A two-helix minibinder against a bacterial DNA polymerase

The binder covers a surface of helices and loops on a bacterial DNA-directed DNA polymerase, where aromatic and aliphatic side chains lie among charged and polar ones. It has 64 residues and meets this surface with two helices.

Target sequence: MLKNPLDRHVVVDCETTGLWPRHGHRVIEIGAVAIENRVVVGEFATLIDAGVSIPPEVQAIHGITDEMLEGRPPPEEILPRFYDFIRESILVAHNAAFDIRFLRHEFARLGMGLPHPHVCTLEMSRRRFPRLADYTLETIYLHLFPDPSFLRQNHRALDDARMTAKIWMKMEGG

Starting binder sequence: SLKSVIQNTAEDLLAIAADLEDEFDAYEKAGAEKYKEEIDTLNAILDVLRPILATLIFTLGDMN

The predicted pose of the binder on its target:
Amino acid sequence: MLKNPLDRHVVVDCETTGLWPRHGHRVIEIGAVAIENRVVVGEFATLIDAGVSIPPEVQAIHGITDEMLEGRPPPEEILPRFYDFIRESILVAHNAAFDIRFLRHEFARLGMGLPHPHVCTLEMSRRRFPRLADYTLETIYLHLFPDPSFLRQNHRALDDARMTAKIWMKMEGG
Amino acid sequence: SLKSVIQNTAEDLLAIAADLEDEFDAYEKAGAEKYKEEIDTLNAILDVLRPILATLIFTLGDMN
């Protein structure tokens, strides 16, 4: 596929309270990076107070606590703003089936759809670099970029979305 | 490394589980009574898959 100069891609990463949206697990952080013509044109980052407790084992993974969510906007306030941010775009995520399914469930709770097409950087990376040891963002980043300084960032949603965006742009441009 | 194998396995199973849950949602929307056999099959598979994923994710957390 050749680039379309009017195409908008939005790289998204979510943190959640668990793995299963059908079991009441919710999105509690969104990080997103909007890209037009291979240039970052905007970022979106928020914690979300979905009114659910974060299990301790999940808190250990991403470091988000119930206290951090206090006073943060609820989903009915944030998700329309996120929808406006993504506009008409192709969504990009690392292991996208996970993030897109969670977002679809969140929008469905508000009576909204998420009809956007999506691409998965994990699948792209497996096809393009089939012999990597794993397909974590860190492994892919080190394969593509000689300078590891970017890897010192926290594993919060916006940091992961930024890393995914760099990887995606490198694979699309190169 | 063992950590990389477990990471790759967890990511693959998460993608498969998401696809299976999408199929479940589609059958439920199309008619839960009409597609009861398909829904029961998907539930049986997901009931096995979910604890495997929980174990893999917990194991990865312990390796950090």

All structures and changes in binding described here are computed predictions, untested by measurement.

At the start, the binder's first helix runs from target Ala133 and Asp134, past Leu122 and Arg126, to Arg101 and Arg22. Its second helix rests against target Trp20 and His23. This design is the initial lead, and each variant is made from the current lead.

The variant with Ala15→His and Asp22→Gln, both in the first helix, is predicted to lose much of the lead's binding strength. Binder Ala15 only grazes target Asn95 and Ala97, while binder Asp22 forms a salt bridge with target Arg101. Histidine may crowd the interface and glutamine removes a charge, but the variant has no reliable pose, and neither replacement can be singled out.

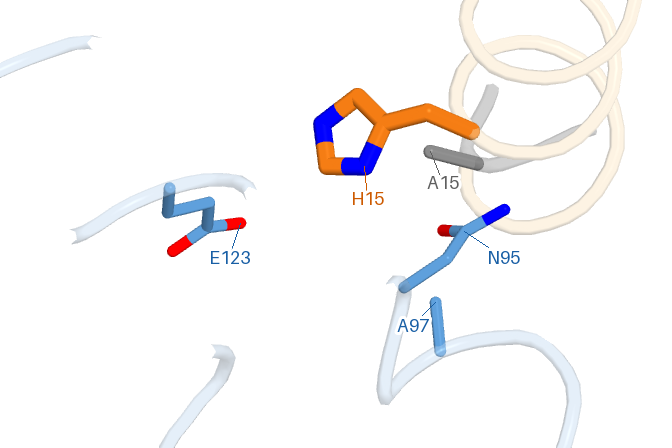
Ala15→His beside target Asn95, Ala97 and Glu123, with the old side chain gray, the new one orange and target residues blue. The close-ups each come from a single predicted structure, whose polar contacts are dashed; a bond that most other predictions lack is treated as absent in the text.

Glu11→Asn with Asp12→Glu is expected to weaken binding greatly. In the lead's first helix, Glu11 lies against target Leu122 and Asp12 pairs with target Arg126. The variant cannot be placed with confidence. Glutamate keeps the charge at position 12, so its extra length, the change at 11, or both may be responsible.

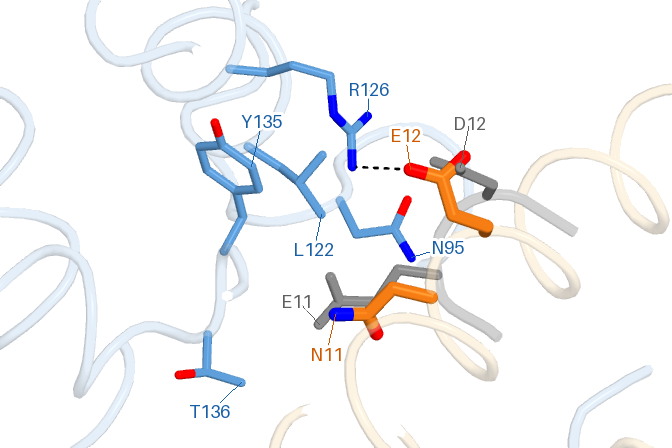
Glu11→Asn and Asp12→Glu with target Asn95, Leu122, Arg126, Tyr135 and Thr136.

Following Ala18→Trp and Glu21→Lys, the binder is predicted to hold the target far less tightly. In the first helix, Ala18 sits against target Ala97, and Glu21 touches target Trp20 and forms a salt bridge with Arg101. No dependable pose emerges, but a bulky ring in a methyl group's place and a positive charge facing arginine are both plausible liabilities.

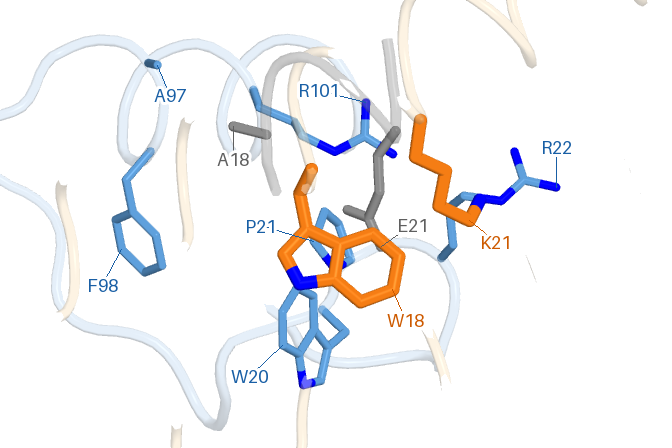
Ala18→Trp and Glu21→Lys laid onto the lead's pose, near target Trp20, Arg22, Ala97 and Arg101.

The variant with Leu14→Phe and Arg50→Tyr is set against the current lead, still the starting design, and its computed binding is far inferior. Leu14 in the first helix contacts target Leu19, and Arg50 in the second lies along target Trp20 and His23. Both flexible side chains give way to rigid rings, and without a trustworthy pose their effects cannot be separated.

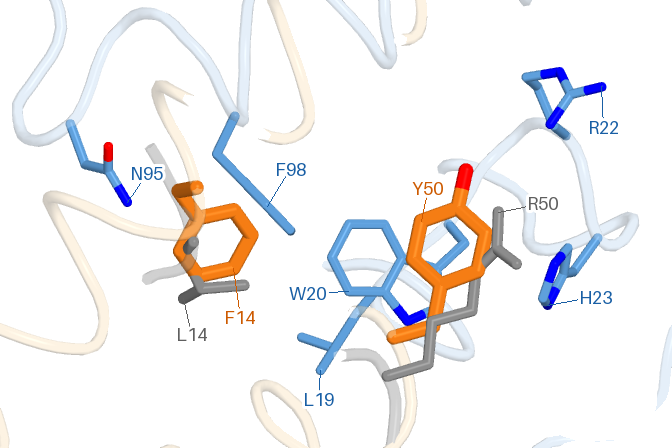
Leu14→Phe and Arg50→Tyr among target Leu19, Trp20, His23 and Phe98.

With Asp25→Glu and Ile57→Phe, the modelled interaction gains strength, and this variant becomes the lead. In the first helix, Glu25 keeps aspartate's salt bridge to target Arg101 and hydrogen bond to His105, but rests against Arg22 instead of pairing with it. In the second, Ile57 scarcely reaches target Leu19 and Ile61, whereas Phe57 settles on Leu19. Binder Leu14 meanwhile shifts from target Leu19 to Trp20. Longer reach may help at either replaced position.

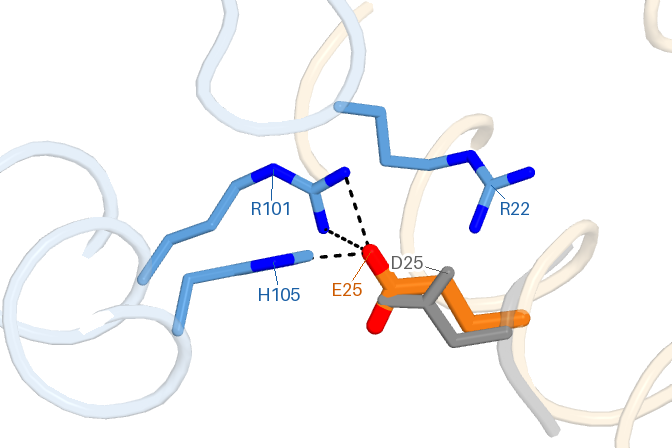
Asp25→Glu with target Arg22, Arg101 and His105.

The expectation for Glu21→Val with Arg50→Gln is much weaker binding. In the lead, Glu21 forms a salt bridge with target Arg101, and Arg50 covers target Trp20 and hydrogen-bonds to His23. The variant's placement is uncertain, but valine cannot form an ion pair and glutamine is shorter than arginine, so both helices may lose support.

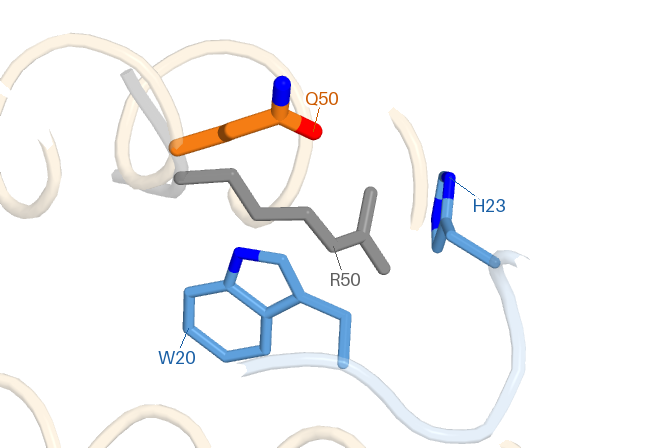
Arg50→Gln laid onto the lead's pose, beside target Trp20 and His23.

After Phe24→Gln and Glu25→Lys, the design is predicted to bind far less tightly. Both original residues lie against target Arg22 late in the first helix, and Glu25 also engages target Arg101 and His105. The variant finds no convincing pose, perhaps because it gives up an aromatic surface and brings a positive charge toward the arginines.

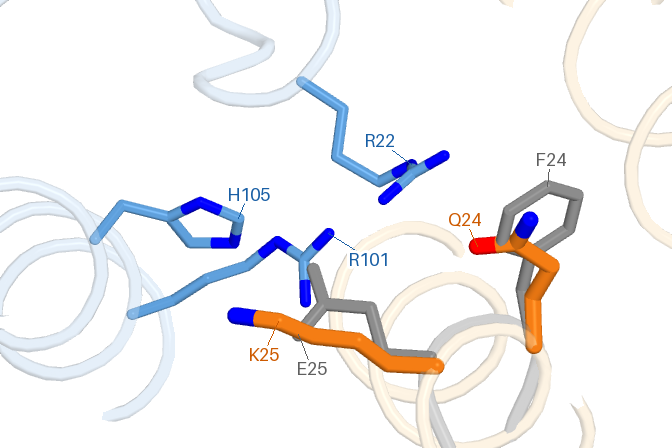
Phe24→Gln and Glu25→Lys laid onto the lead's pose, with target Arg22, Arg101 and His105.

When Ser4→Val is compared with the current lead, its predicted binding is far inferior. Near the start of the first helix, Ser4 nestles against target Ala133 and Asp134 and hydrogen-bonds to the latter. Valine leaves the binder without a reliable pose, suggesting that this loop needs the hydroxyl, the small size, or both.

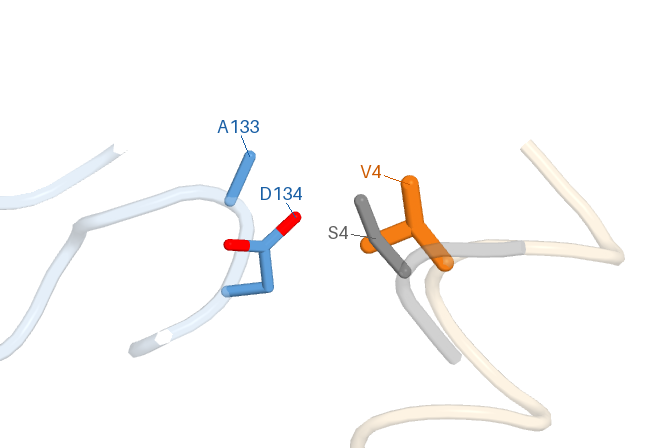
Ser4→Val beside target Ala133 and Asp134.

The Ala10→Tyr variant gains predicted strength and becomes the lead. Alanine at this first-helix position has no steady target contact, and tyrosine only brushes target Leu19. Elsewhere, binder Phe57 gains contact with target Ile61, while binder Leu14 leaves target Trp20. The ring's own contact hardly explains the gain, which may be indirect.

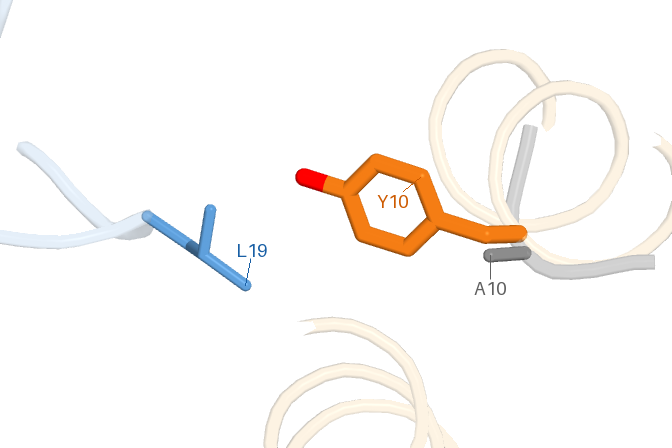
Ala10→Tyr near target Leu19.

Glu25→Lys alone is expected to weaken binding severely. In the current lead, Glu25 rests on target Arg22 and hydrogen-bonds to His105; with lysine, the complex cannot be modelled confidently. Because binder Phe24 is retained, this replacement is evidently damaging by itself, probably through repulsion from the nearby target arginines.

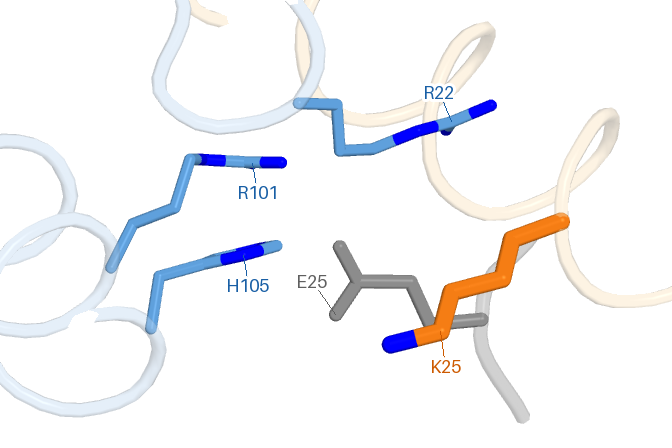
Glu25→Lys with target Arg22, Arg101 and His105.

Following Glu28→Arg, the binder is predicted to bind less tightly. Glu28, at the end of the first helix, lightly touches target Arg22. Arginine makes no lasting contact, and binder Glu25 loses its hydrogen bond to target His105. Even at the rim, a positive charge appears to suit this basic patch poorly.

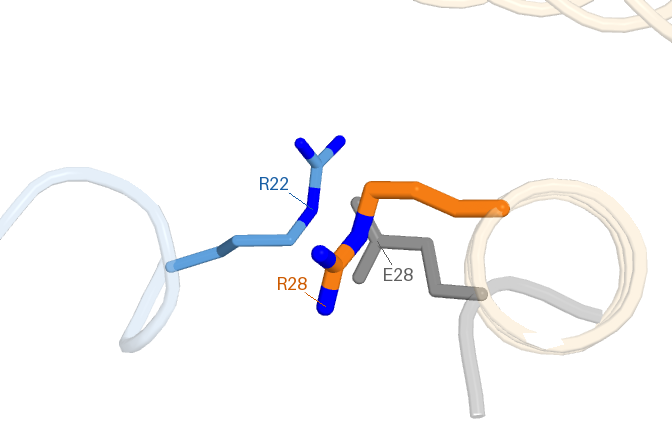
Glu28→Arg near target Arg22.

Set against the current lead, the Glu11→Asp variant has superior computed binding and is carried forward. Both acids lie against target Leu122. The shorter side chain may lose less freedom on binding, but the contacts themselves do not explain the difference.

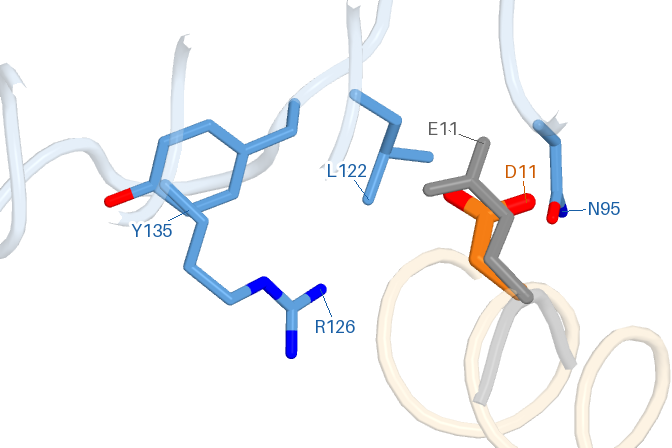
Glu11→Asp with target Asn95, Leu122, Arg126 and Tyr135.

The interaction made by the Leu53→Val variant gains predicted strength, and the replacement is kept. Both side chains contact target Trp20 from the second helix, and with valine present binder Leu14 returns to that ring. The smaller residue may let the two helices fit more closely around it.

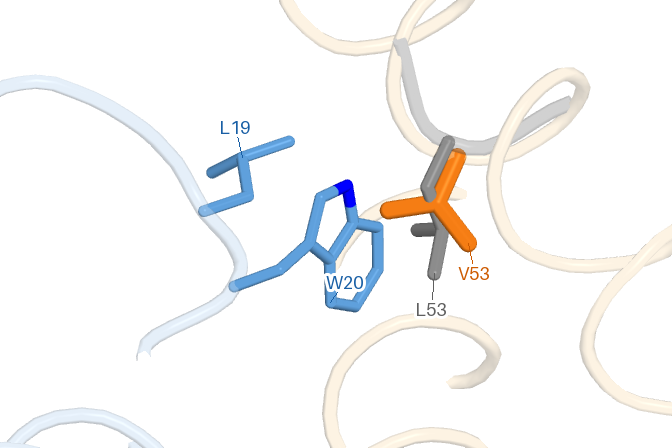
Leu53→Val beside target Leu19 and Trp20.

Leu14→Phe with Ala54→Asp is expected to strengthen binding, and both enter the lead. Binder Leu14 contacts target Trp20 and Phe98; phenylalanine keeps these and reaches Asn95 and Ala97 too. In the second helix, Ala54 only skims target Leu19, whereas Asp54 hydrogen-bonds to Trp20. Binder Ala18 loses contact with target Ala97, and binder Glu25 loses a salt bridge that the preceding lead makes with target Arg22. Since Phe14 fares badly alongside Tyr50 in the starting design, either tyrosine causes that loss or phenylalanine depends on its setting.

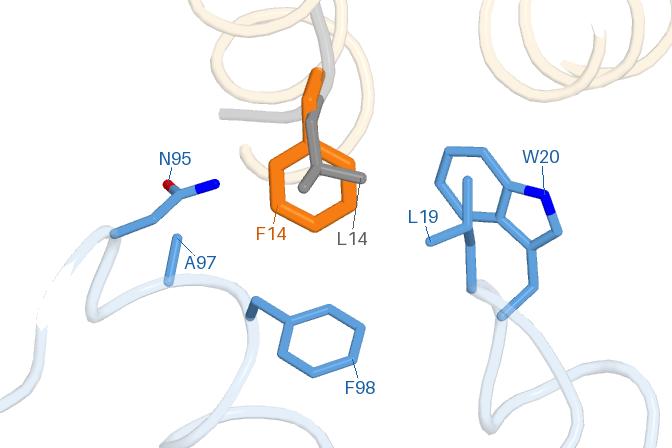
Leu14→Phe among target Leu19, Trp20, Asn95, Ala97 and Phe98.

After Asp11→Asn, the design is predicted to bind about as tightly as the current lead, which keeps aspartate. The similarly sized amide touches target Leu122 more lightly. Charge seems dispensable here, which casts suspicion on Asp12→Glu in the earlier pair, although the backgrounds differ.

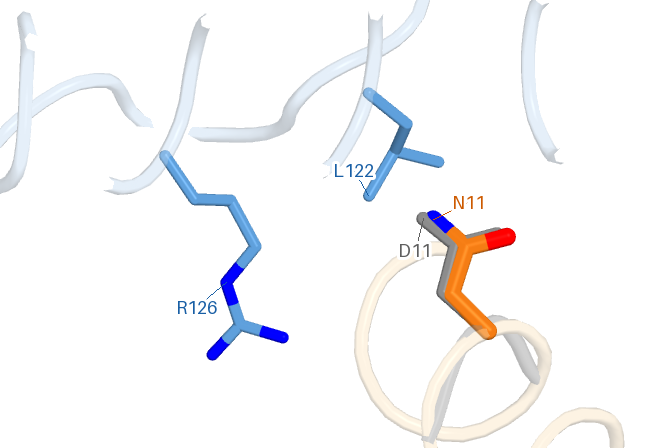
Asp11→Asn with target Leu122 and Arg126.

The variant with Leu46→Trp and Gly61→Phe, both in the second helix, is compared with the current lead, and its modelled binding is inferior. Leu46 has only glancing contact with target Arg22, as Gly61 does with target Ile61. The new tryptophan reaches target Trp20 and His23, and the phenylalanine covers target Ala60 and Ile61. Binder Ala18 and Glu21 also gain contacts, with target Arg101 and Arg22 respectively, and binder Arg50 no longer sits near the like charge of Arg22. However, binder Glu25 loses its salt bridge to target Arg101, and binder Phe58 leaves target Val58. The added bulk may displace interactions worth more than those it creates, and neither replacement is kept.

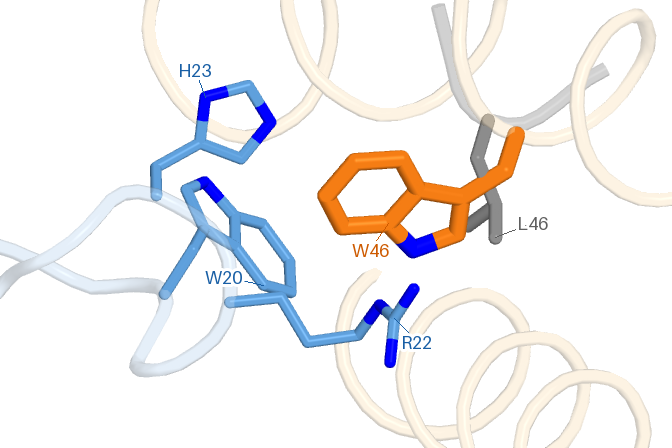
Leu46→Trp near target Trp20, Arg22 and His23.

The best design of the series carries Ala10→Tyr, Glu11→Asp, Leu14→Phe, Asp25→Glu, Leu53→Val, Ala54→Asp and Ile57→Phe. Its interface is modelled with confidence, and its predicted binding is far better than that of the start.

Final binder sequence: SLKSVIQNTYDDLFAIAADLEDEFEAYEKAGAEKYKEEIDTLNAILDVLRPIVDTLFFTLGDMN

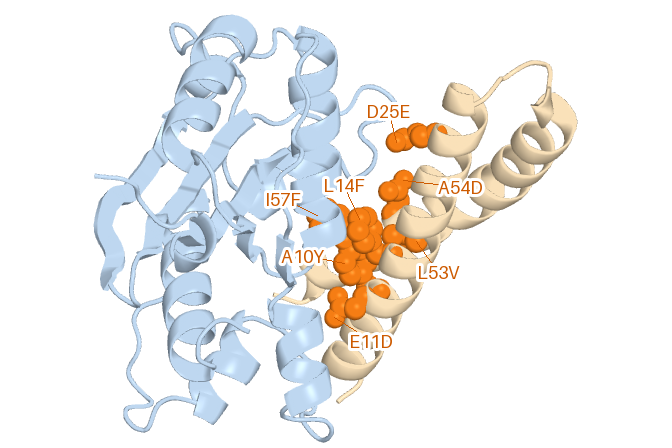
The final complex, with the target pale blue, the binder pale orange and the side chains that differ from the start as orange spheres.

The predictions favor a binder that surrounds target Trp20 and covers the nonpolar surface nearby. Binder Phe14, Ala17, Arg50 and the compact Val53 contact the ring, Asp54 hydrogen-bonds to it, and Phe57 and Phe58 extend the cover toward target Ile61. Phe14, Glu25, Asp54 and Phe57 enter only through paired replacements, whereas Tyr10, Asp11 and Val53 each improve predicted binding alone.

Along the first helix, the predictions favor acids facing the target's arginines: Asp12 for Arg126, and Glu21, Asp22 and Glu25 for the patch of Arg22, Arg101 and His105. They also favor a short polar side chain at binder position 11, and small hydrogen-bonding residues, Ser4 and Asn8, against the target loop at Ala133 and Asp134. They disfavor positive charge at binder positions 25 and 28, valine at 4, and large rings added together at 46 and 61, even though those rings make new contacts.